Side-chain replacements in a minibinder against a DUF6457 protein

The target is a DUF6457 domain-containing protein from Actinomycetes, and the sequence used may be one domain of it. The site is a mostly helical surface with both nonpolar and charged side chains.

Target sequence: MADHDGRNCSGDKAGKPPASEAEKMRIMHLWLEAVCHELNVDPDLLNDIAQPALGLISDVAHGPSRPGAPMTALALGLATQPGEGREEIASRITRLVQLARTWEAPTP

Starting binder, 86 residues: SKEKIKELIEKLEEAAKDGDIREIFKTLEEIFAELDDEDDDDAWRGLSLLAFLFALINLQNAGGNNKETIEAAVKLIIKAIEEFLD

The two are predicted to dock like this:
């Protein structure tokens, strides 16, 4: 019965348990390197900041605005100046996380 | 709605061909507002990573836009949006 339709959730289900957080991060870094290769982008800076950027994205999506999460990521990249590296970007991420956790939409 | 999102995708493709970063940003904002679906956090993470990659591509090409790279990044974002709709 369970094998016959989409109700079988371990199928694909009796496989391994869900990937650990460390495994998800490893796969993410491999994916990002593949994307950077496809796009001819140097992955070093992206790899340095991907995890803190994902934390910010999660805070924005679960706090101020779900659709704001990808737009915040765009804004973070656009604010970055040539020659800036991990420390400058991480400092901005820290400030935006604090903003996302405390921000409330103004009442019209 | 799906119809408005498809219209916005066409607008995004045109902006990418023109290398018009402001129009790309504006159109992405409109698409993400239309896609707001609180049940699919993994899709939002994927879209967010692609949007961040687009911004980093723009930074690495500072002083001049590499249209081919921008267009490729936008195509990846569009593909992710279309899968979110399905």
């Amino acid at each position: 019965m369970a094998d016959h339709d989409g109700r079988n959730c371990s199928g694909d289900k009796a496989g391994k348990p869900p990937a650990s957080e460390a495994e998800k991060m490893r796969i993410m870094h491999l994916w990002l390197e593949a994307v950077c290769h496809e796009l001819n982008v140097d992955p070093d800076l992206l790899n340095d900041i991907a995890q803190p950027a994902l934390g910010l994205i999660s805070d924005v999506a679960h706090g101020p605005s779900r659709p704001g999460a990808p737009m915040t990521a765009l804004a973070l990249g656009l604010a970055t100046q040539p020659g800036e590296g991990r420390e400058e970007i991480a400092s901005r991420i820290t400030r935006l996380v604090q903003l996302a956790r405390t921000w409330e939409a103004p009442t019209p | 709605s799906k119809e408005k999102i498809k219209e916005l995708i066409e607008k995004l493709e045109e902006a990418a061909k023109d290398g018009d970063i402001r129009e790309i940003f504006k159109t992405l904002e409109e698409i993400f507002a239309e896609l707001d679906d609180e049940d699919d956090d993994d899709a939002w993470r994927g879209l967010s990573l692609l949007a961040f990659l687009f911004a980093l591509i723009n930074l690495q090409n500072a002083g001049g836009n590499n249209k081919e790279t921008i267009e490729a990044a936008v195509k990846l974002i569009i593909k992710a949006i279309e899968e979110f709709l399905d």

All structures and outcomes here are computed predictions, and none is a laboratory measurement. Each trial is made on, and compared with, the parent sequence, meaning the best design so far. Replacement positions always refer to the binder. The starting design has no reliably predicted placement on the target.

Trial 1 replaces E with W at position 29 (helix 2), D with T at 37 (a loop), Q with N at 60 (helix 3) and L with V at 76 (helix 4). The calculation is essentially indifferent. Neither design docks convincingly, so no contacts can be assigned, and the parent sequence stays.

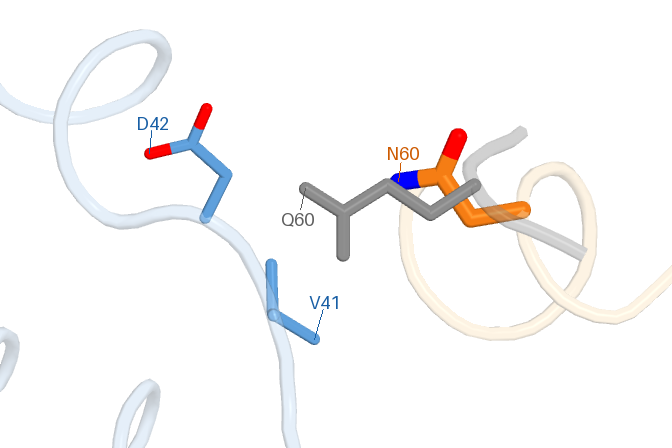
Q to N at position 60 near target V41 and D42, with the old side chain in gray, the new one in orange and target residues in blue. Each close-up shows one of several predicted models, with close polar atoms joined by dashes; the text follows the consensus of the predictions, so the two can differ.

Trial 2 changes D to Y at loop position 37 and, in helix 3, F to H at 52 and L to V at 59. It is neither favored nor disfavored. The binder's placement remains uncertain, and the replacements are dropped.

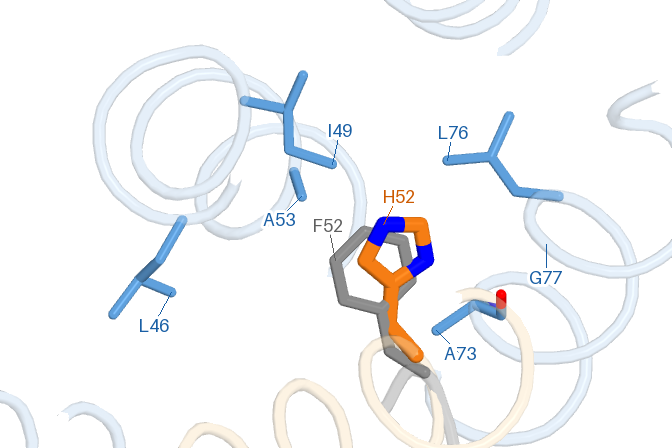
F to H at position 52, with target L46, I49, A53, A73, L76 and G77.

Trial 3 changes A to M at position 33 in helix 2, and the result is about level with the parent sequence. The longer nonpolar side chain does not settle the binder onto the target and is not kept.

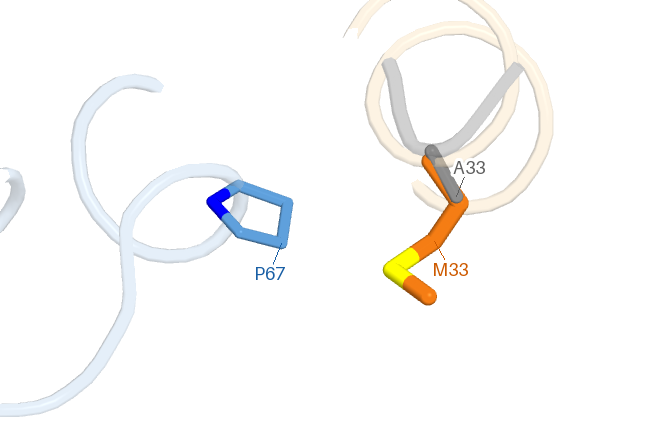
A to M at position 33 near target P67, with the old binder laid onto the new pose.

Trial 4 combines E to V at loop position 38, I to T at 57 and L to Y at 59 in helix 3, and L to G at 76 in helix 4. The calculation shows no real preference. There is still no dependable interface to interpret, and the starting design remains the parent sequence.

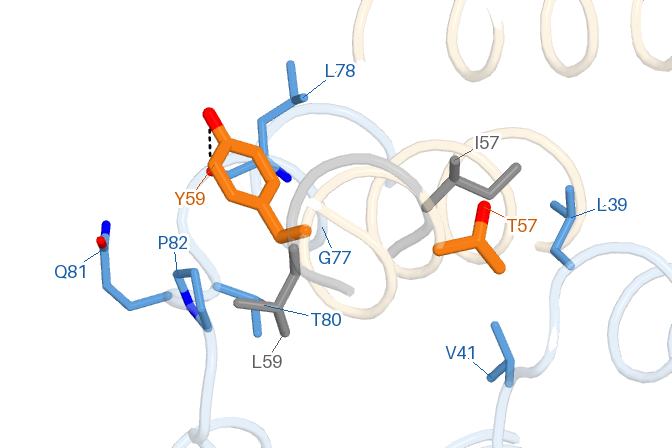
L to Y at position 59 and I to T at 57, with target residues including L39, V41, L78 and T80.

Trial 5 changes E to R at position 3 (helix 1), F to Y at 32 (helix 2) and A to T at 51 (helix 3). The calculation favors it, and it becomes the parent sequence. A defined interface now appears, with binder Y32 against target P70 and M71, and binder T51 against target P70 and L74. Aromatic rings sit well on proline, and threonine offers more surface than alanine, so either could help locate the binder, although neither is tested alone. Binder R3 has no persistent contact with the target.

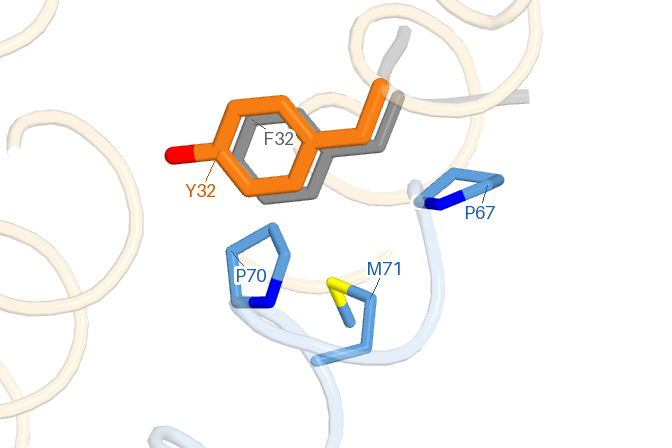
F to Y at position 32, with target P67, P70 and M71.

Trial 6 changes F to M at position 25 and E to V at 29, both in helix 2, and T to Y at 69 in helix 4. This set is disfavored and discarded. In the parent sequence, F25 rests on target L74 and L78, E29 on target M71, and T69 on target L39. The variant can no longer be placed with confidence. Losing the ring at 25 or adding a bulky one at 69 could be responsible, but the effects cannot be separated.

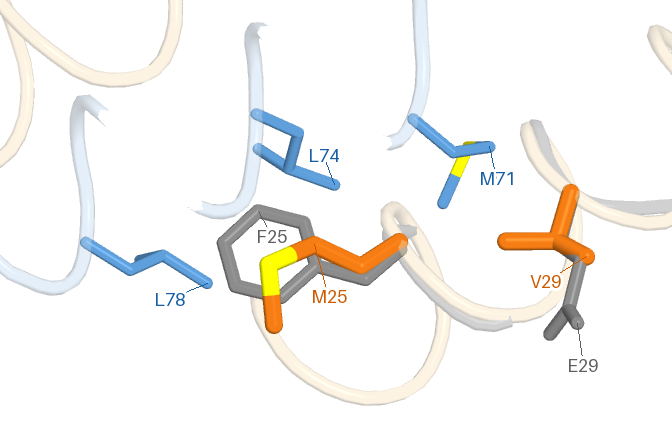
F to M at position 25 and E to V at 29, with target M71, L74 and L78 and the variant laid onto the earlier design's pose.

Trial 7 makes the replacements E to A at position 29, A to G at 55 (helix 3) and K in place of A at 72 (helix 4). They are strongly favored and carried forward. Binder K72 forms a salt bridge with target E38, where alanine only grazed target L39. A29 keeps the contact with target M71 without holding a charge against it. The alanine at 55 lay against target L74 and G77, whereas glycine only brushes these and L78, perhaps letting the helices settle closer.

Elsewhere, binder W44 gains a hydrogen bond to the backbone of target R66, and binder L53 and A73 meet target C36 and L39, respectively. Binder D36 leaves target P67, and binder E38 loses its backbone hydrogen bond to target R66. The gain may reflect this wider adjustment as well as the new charge pair.

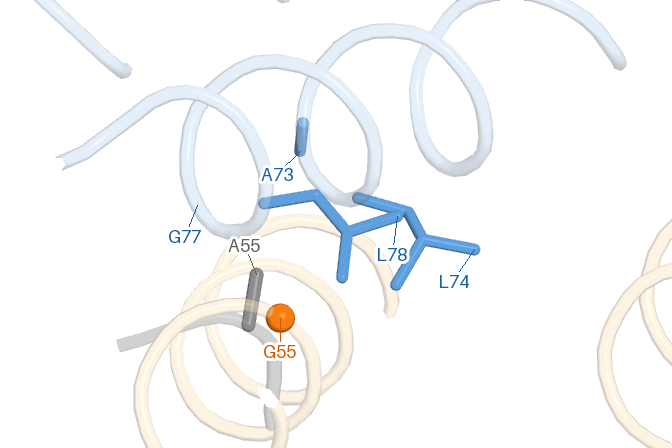
A to G at position 55, with target A73, L74, G77 and L78.

Trial 8 changes T to L at position 69. The calculation favors leucine, which enters the parent sequence. Both residues lie against target L39, but leucine is longer and fully nonpolar, so it probably makes the better hydrophobic partner. Binder D36 also regains its contact with target P67.

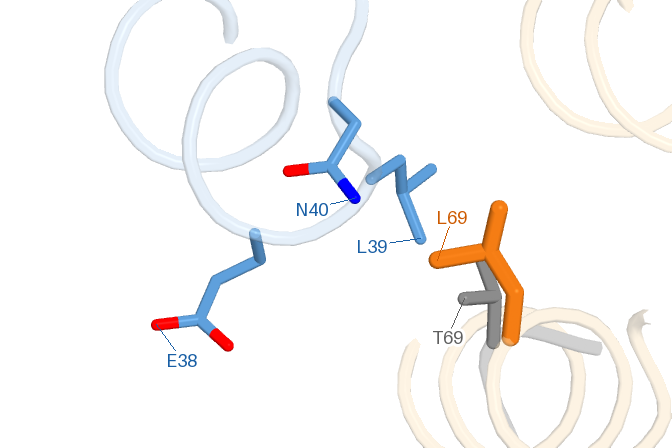
T to L at position 69, with target E38, L39 and N40.

Trial 9 changes Y to K at position 32 and, in helix 3, S to I at 48 and G to Y at 55. It is strongly disfavored and is not kept. Previously, binder Y32 covered target P70 and M71, S48 fitted against target I57 and P70, and G55 lay close to target L74, G77 and L78. Now the predicted placement becomes unreliable. Plausibly, lysine is a poor substitute for the ring, and the larger residues at 48 and 55 crowd a close approach.

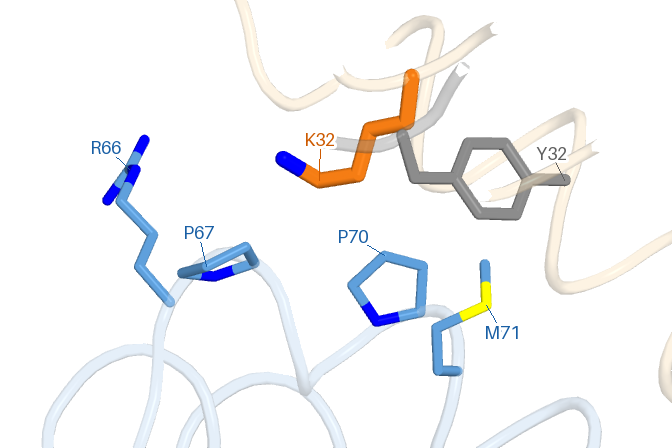
Y to K at position 32, with target R66, P67, P70 and M71.

Trial 10 changes L to Q at position 56 in helix 3. The calculation disfavors glutamine, so leucine stays. Leucine lay against target V41 and T80, while glutamine rests on target G77 and hydrogen-bonds to T80. Binder D42 also loses its packing against target K24. The hydrogen bond apparently does not make up for the lost nonpolar contact with V41.

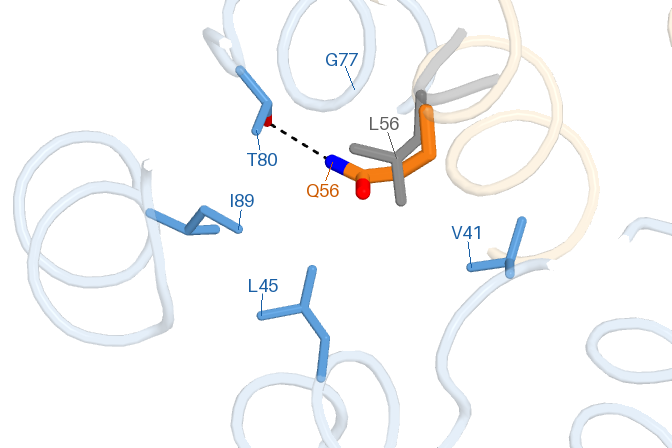
L to Q at position 56, with target V41, L45, G77, T80 and I89.

Trial 11 alters helix 3 with G to E at position 46, L to M at 49, L to I at 56 and L to A at 59. The combination is favored and becomes the parent sequence. Binder E46 accepts a hydrogen bond from target W31, where glycine had no steady partner. The flexible M49 keeps target L32, L54 and I57 and exchanges M28 for A53. I56 retains target V41 and T80 and adds L45 and G77, while A59 sits against target L78, which leucine only skimmed.

Binder Y32 also reaches target P67, and binder R45 reaches target M25. In exchange, binder D41 and W44 lose their salt bridge and hydrogen bond to target R66, and binder F52 leaves target L46. Better filling of the nonpolar surface is a reasonable explanation, but no single replacement can be credited.

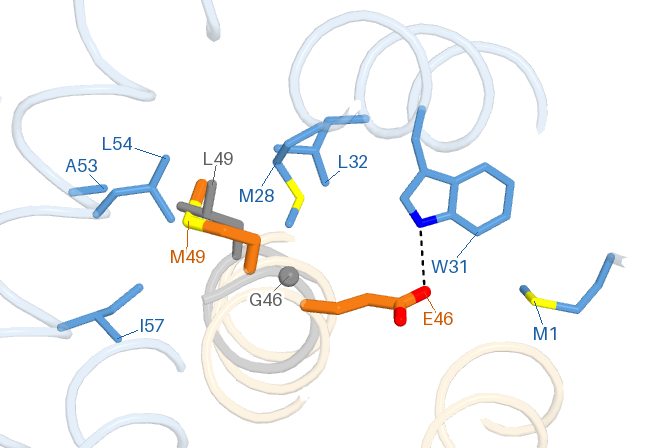
L to M at position 49 and G to E at 46, with target residues including M28, W31, L32, A53, L54 and I57.

Trial 12 changes L to I at position 28 (helix 2), R to I at 45 (helix 3) and K to Y at 72. The calculation strongly disfavors the variant, and it is dropped. Binder R45 formed a salt bridge with target E21 and lay along M25 and L54, whereas isoleucine only grazes target M28 and L54. Y72 leans on target E38 and L39 but cannot form lysine's salt bridge. Position 28 remains in marginal contact with target M71. Binder L53 gains target L46, and I56 loses target L45. Removing both positive side chains from acidic partners is a likely cause of the decline.

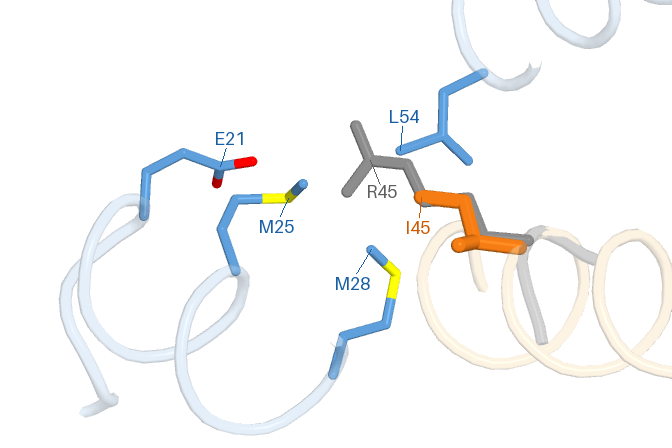
R to I at position 45, with target E21, M25, M28 and L54.

Trial 13 changes A to K at position 33, I to T at 56 and L to A at 69. These too are strongly disfavored, leaving the parent sequence unchanged. Of isoleucine's target partners, T56 keeps only G77. A69 hardly reaches target L39, whereas leucine lay against both L39 and N40. Position 33 skims target P67 either way, and binder I57 picks up target L39. The likely cost is lost hydrophobic contact, consistent with the single replacements at 56 and 69.

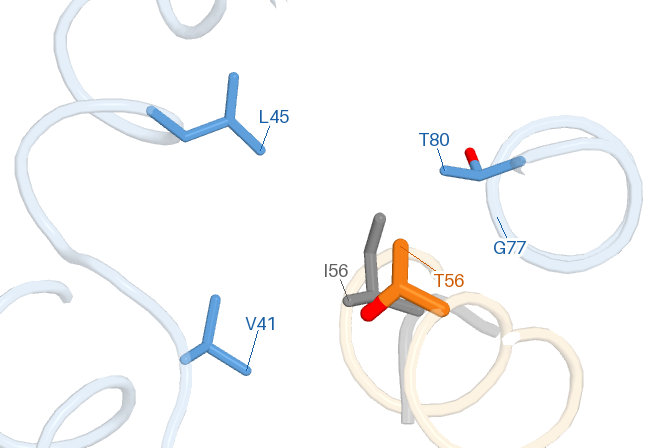
I to T at position 56, with target V41, L45, G77 and T80.

Trial 14 changes R to K at position 45, with no appreciable preference from the calculation. Lysine keeps the salt bridge with target E21 and the contact with L54, but loses M25. Either long, positive side chain seems to serve, and arginine is retained.

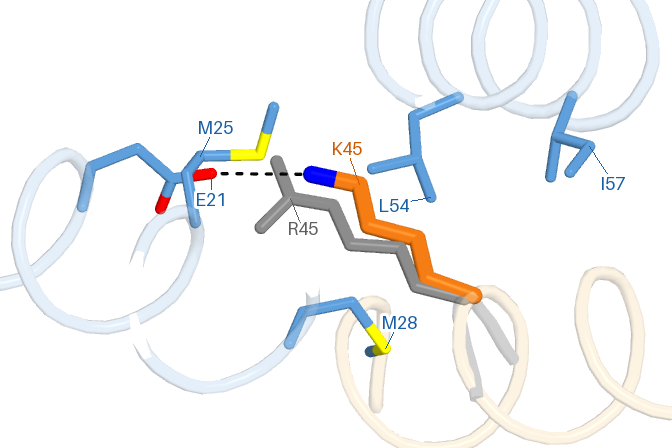
R to K at position 45, with target E21, M25, M28, L54 and I57.

Trial 15 combines E to K at position 10 (helix 1), E to V at 38 and R to K at 45. It comes out about even and is not adopted. Position 10 has no lasting target contact in either form. Binder V38 hydrogen-bonds to target R66 through the backbone, as glutamate does in the parent sequence, so this contact does not require the acidic side chain. Here K45 touches target L54 without the E21 salt bridge, while binder D41 gains a hydrogen bond to target H62. That salt bridge may therefore be dispensable, or its loss offset.

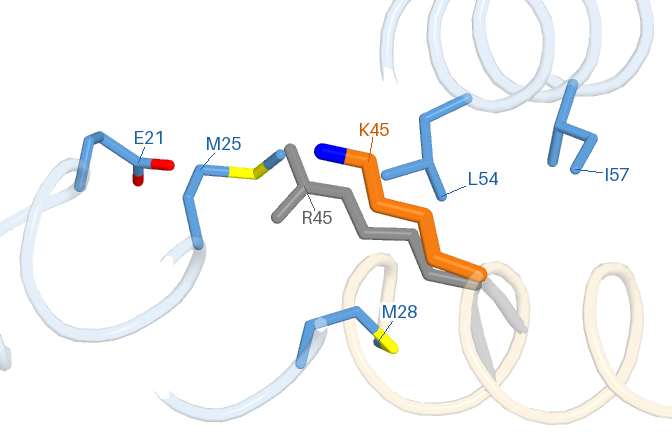
R to K at position 45 in this combination, with target E21, M25, M28, L54 and I57.

Trial 16 changes A to F at position 29, D to K at 41 (helix 3) and K to P at 72. The calculation disfavors this by a large margin, and the parent sequence stands. F29 contacts target M71 as alanine did, and position 41 trades a slight contact with target H62 for one with E21. P72 loses the salt bridge to target E38 and only brushes L39. Proline may also distort helix 4, since it lacks a backbone amide hydrogen. Binder I57 gains target L39 and V41, while R45 loses target M25 and M49 loses target I57.

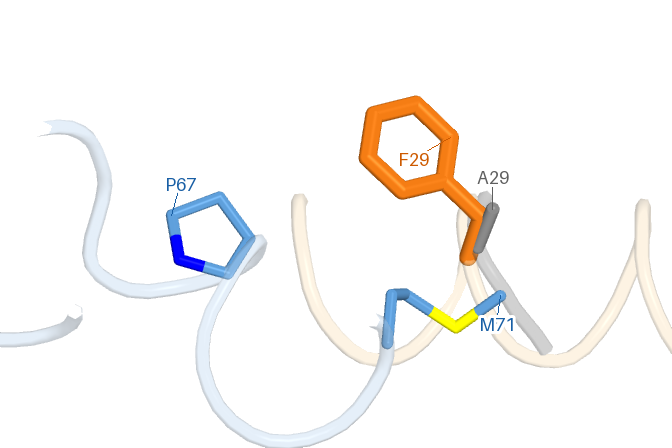
A to F at position 29, with target P67 and M71.

Trial 17 changes D to R at position 42, S to A at 48 and F to Y at 52, all in helix 3, and K to N at 72. It is strongly disfavored and set aside. Binder D42 had a salt bridge with target K24. Arginine pairs with target E21 instead but brings like charge close to K24. N72 makes no steady contact, and A48 keeps target I57 but loses P70. Y52 preserves the ring's contacts with target I49, A73, L76 and G77 and adds L46. Binder I57 gains target L39, while R45 loses target M25 and M49 loses target L32 and I57. Poorer charge matching and looser packing may both contribute.

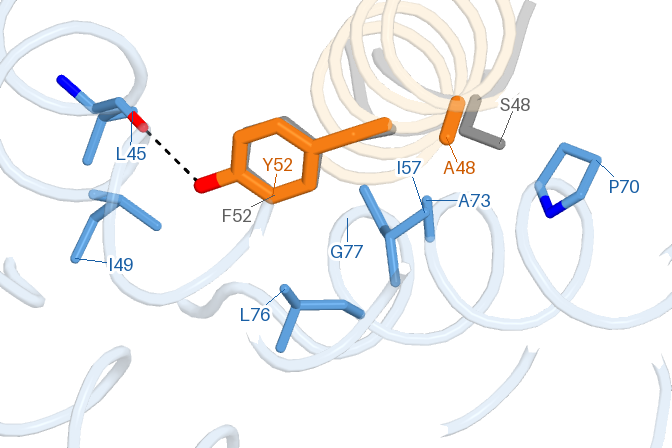
F to Y at position 52 and S to A at 48, with target residues including I49, I57, P70, A73, L76 and G77.

The best design overall is that of trial 11, which also carries the replacements from trials 5, 7 and 8. The calculation strongly favors it over the start and predicts its interface with confidence.

Final binder sequence: SKRKIKELIEKLEEAAKDGDIREIFKTLAEIYAELDDEDDDDAWRELSMLTFLFGIINAQNAGGNNKELIEKAVKLIIKAIEEFLD

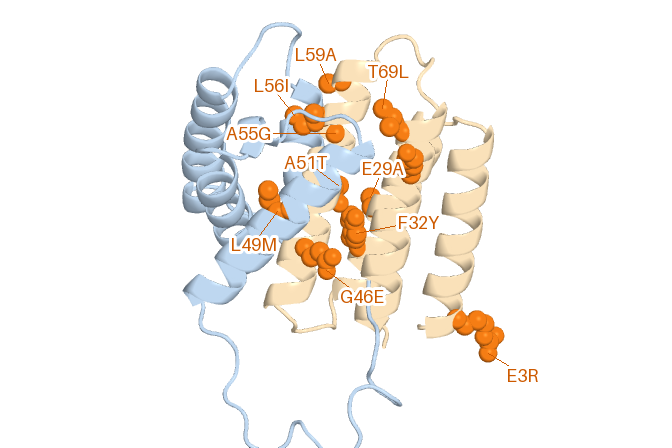
The final complex, with the target in pale blue, the binder in pale orange and side chains that differ from the start as orange spheres.

For this target, the predictions favor a nonpolar center built on binder helix 3. M49 fits among target L32, A53, L54 and I57, F52 covers target I49, A73, L76 and G77, and L50 and L53 meet target V35. From the neighboring helices, binder F25 covers target L74 and L78, and binder Y32 joins W44 and T51 around target P70. The single replacements give the firmest guidance, favoring leucine over glutamine at 56 and leucine over threonine at 69, beside target V41 and L39, respectively. Isoleucine also suits 56. The best design keeps small residues at 29, 48, 55 and 59, though their individual effects are not isolated.

Around this center, the predictions favor complementary polar groups: binder K72 facing target E38, D42 facing target K24, E46 facing target W31, and arginine or lysine at 45 near target E21. Every variant that removes K72 is strongly disfavored, although each has other replacements too. The features to avoid are polar or shortened side chains at 56 and 69 and, more tentatively, bulk at 48 and 55, loss of the rings at 25 and 32, proline in helix 4, and positive charge beside target K24.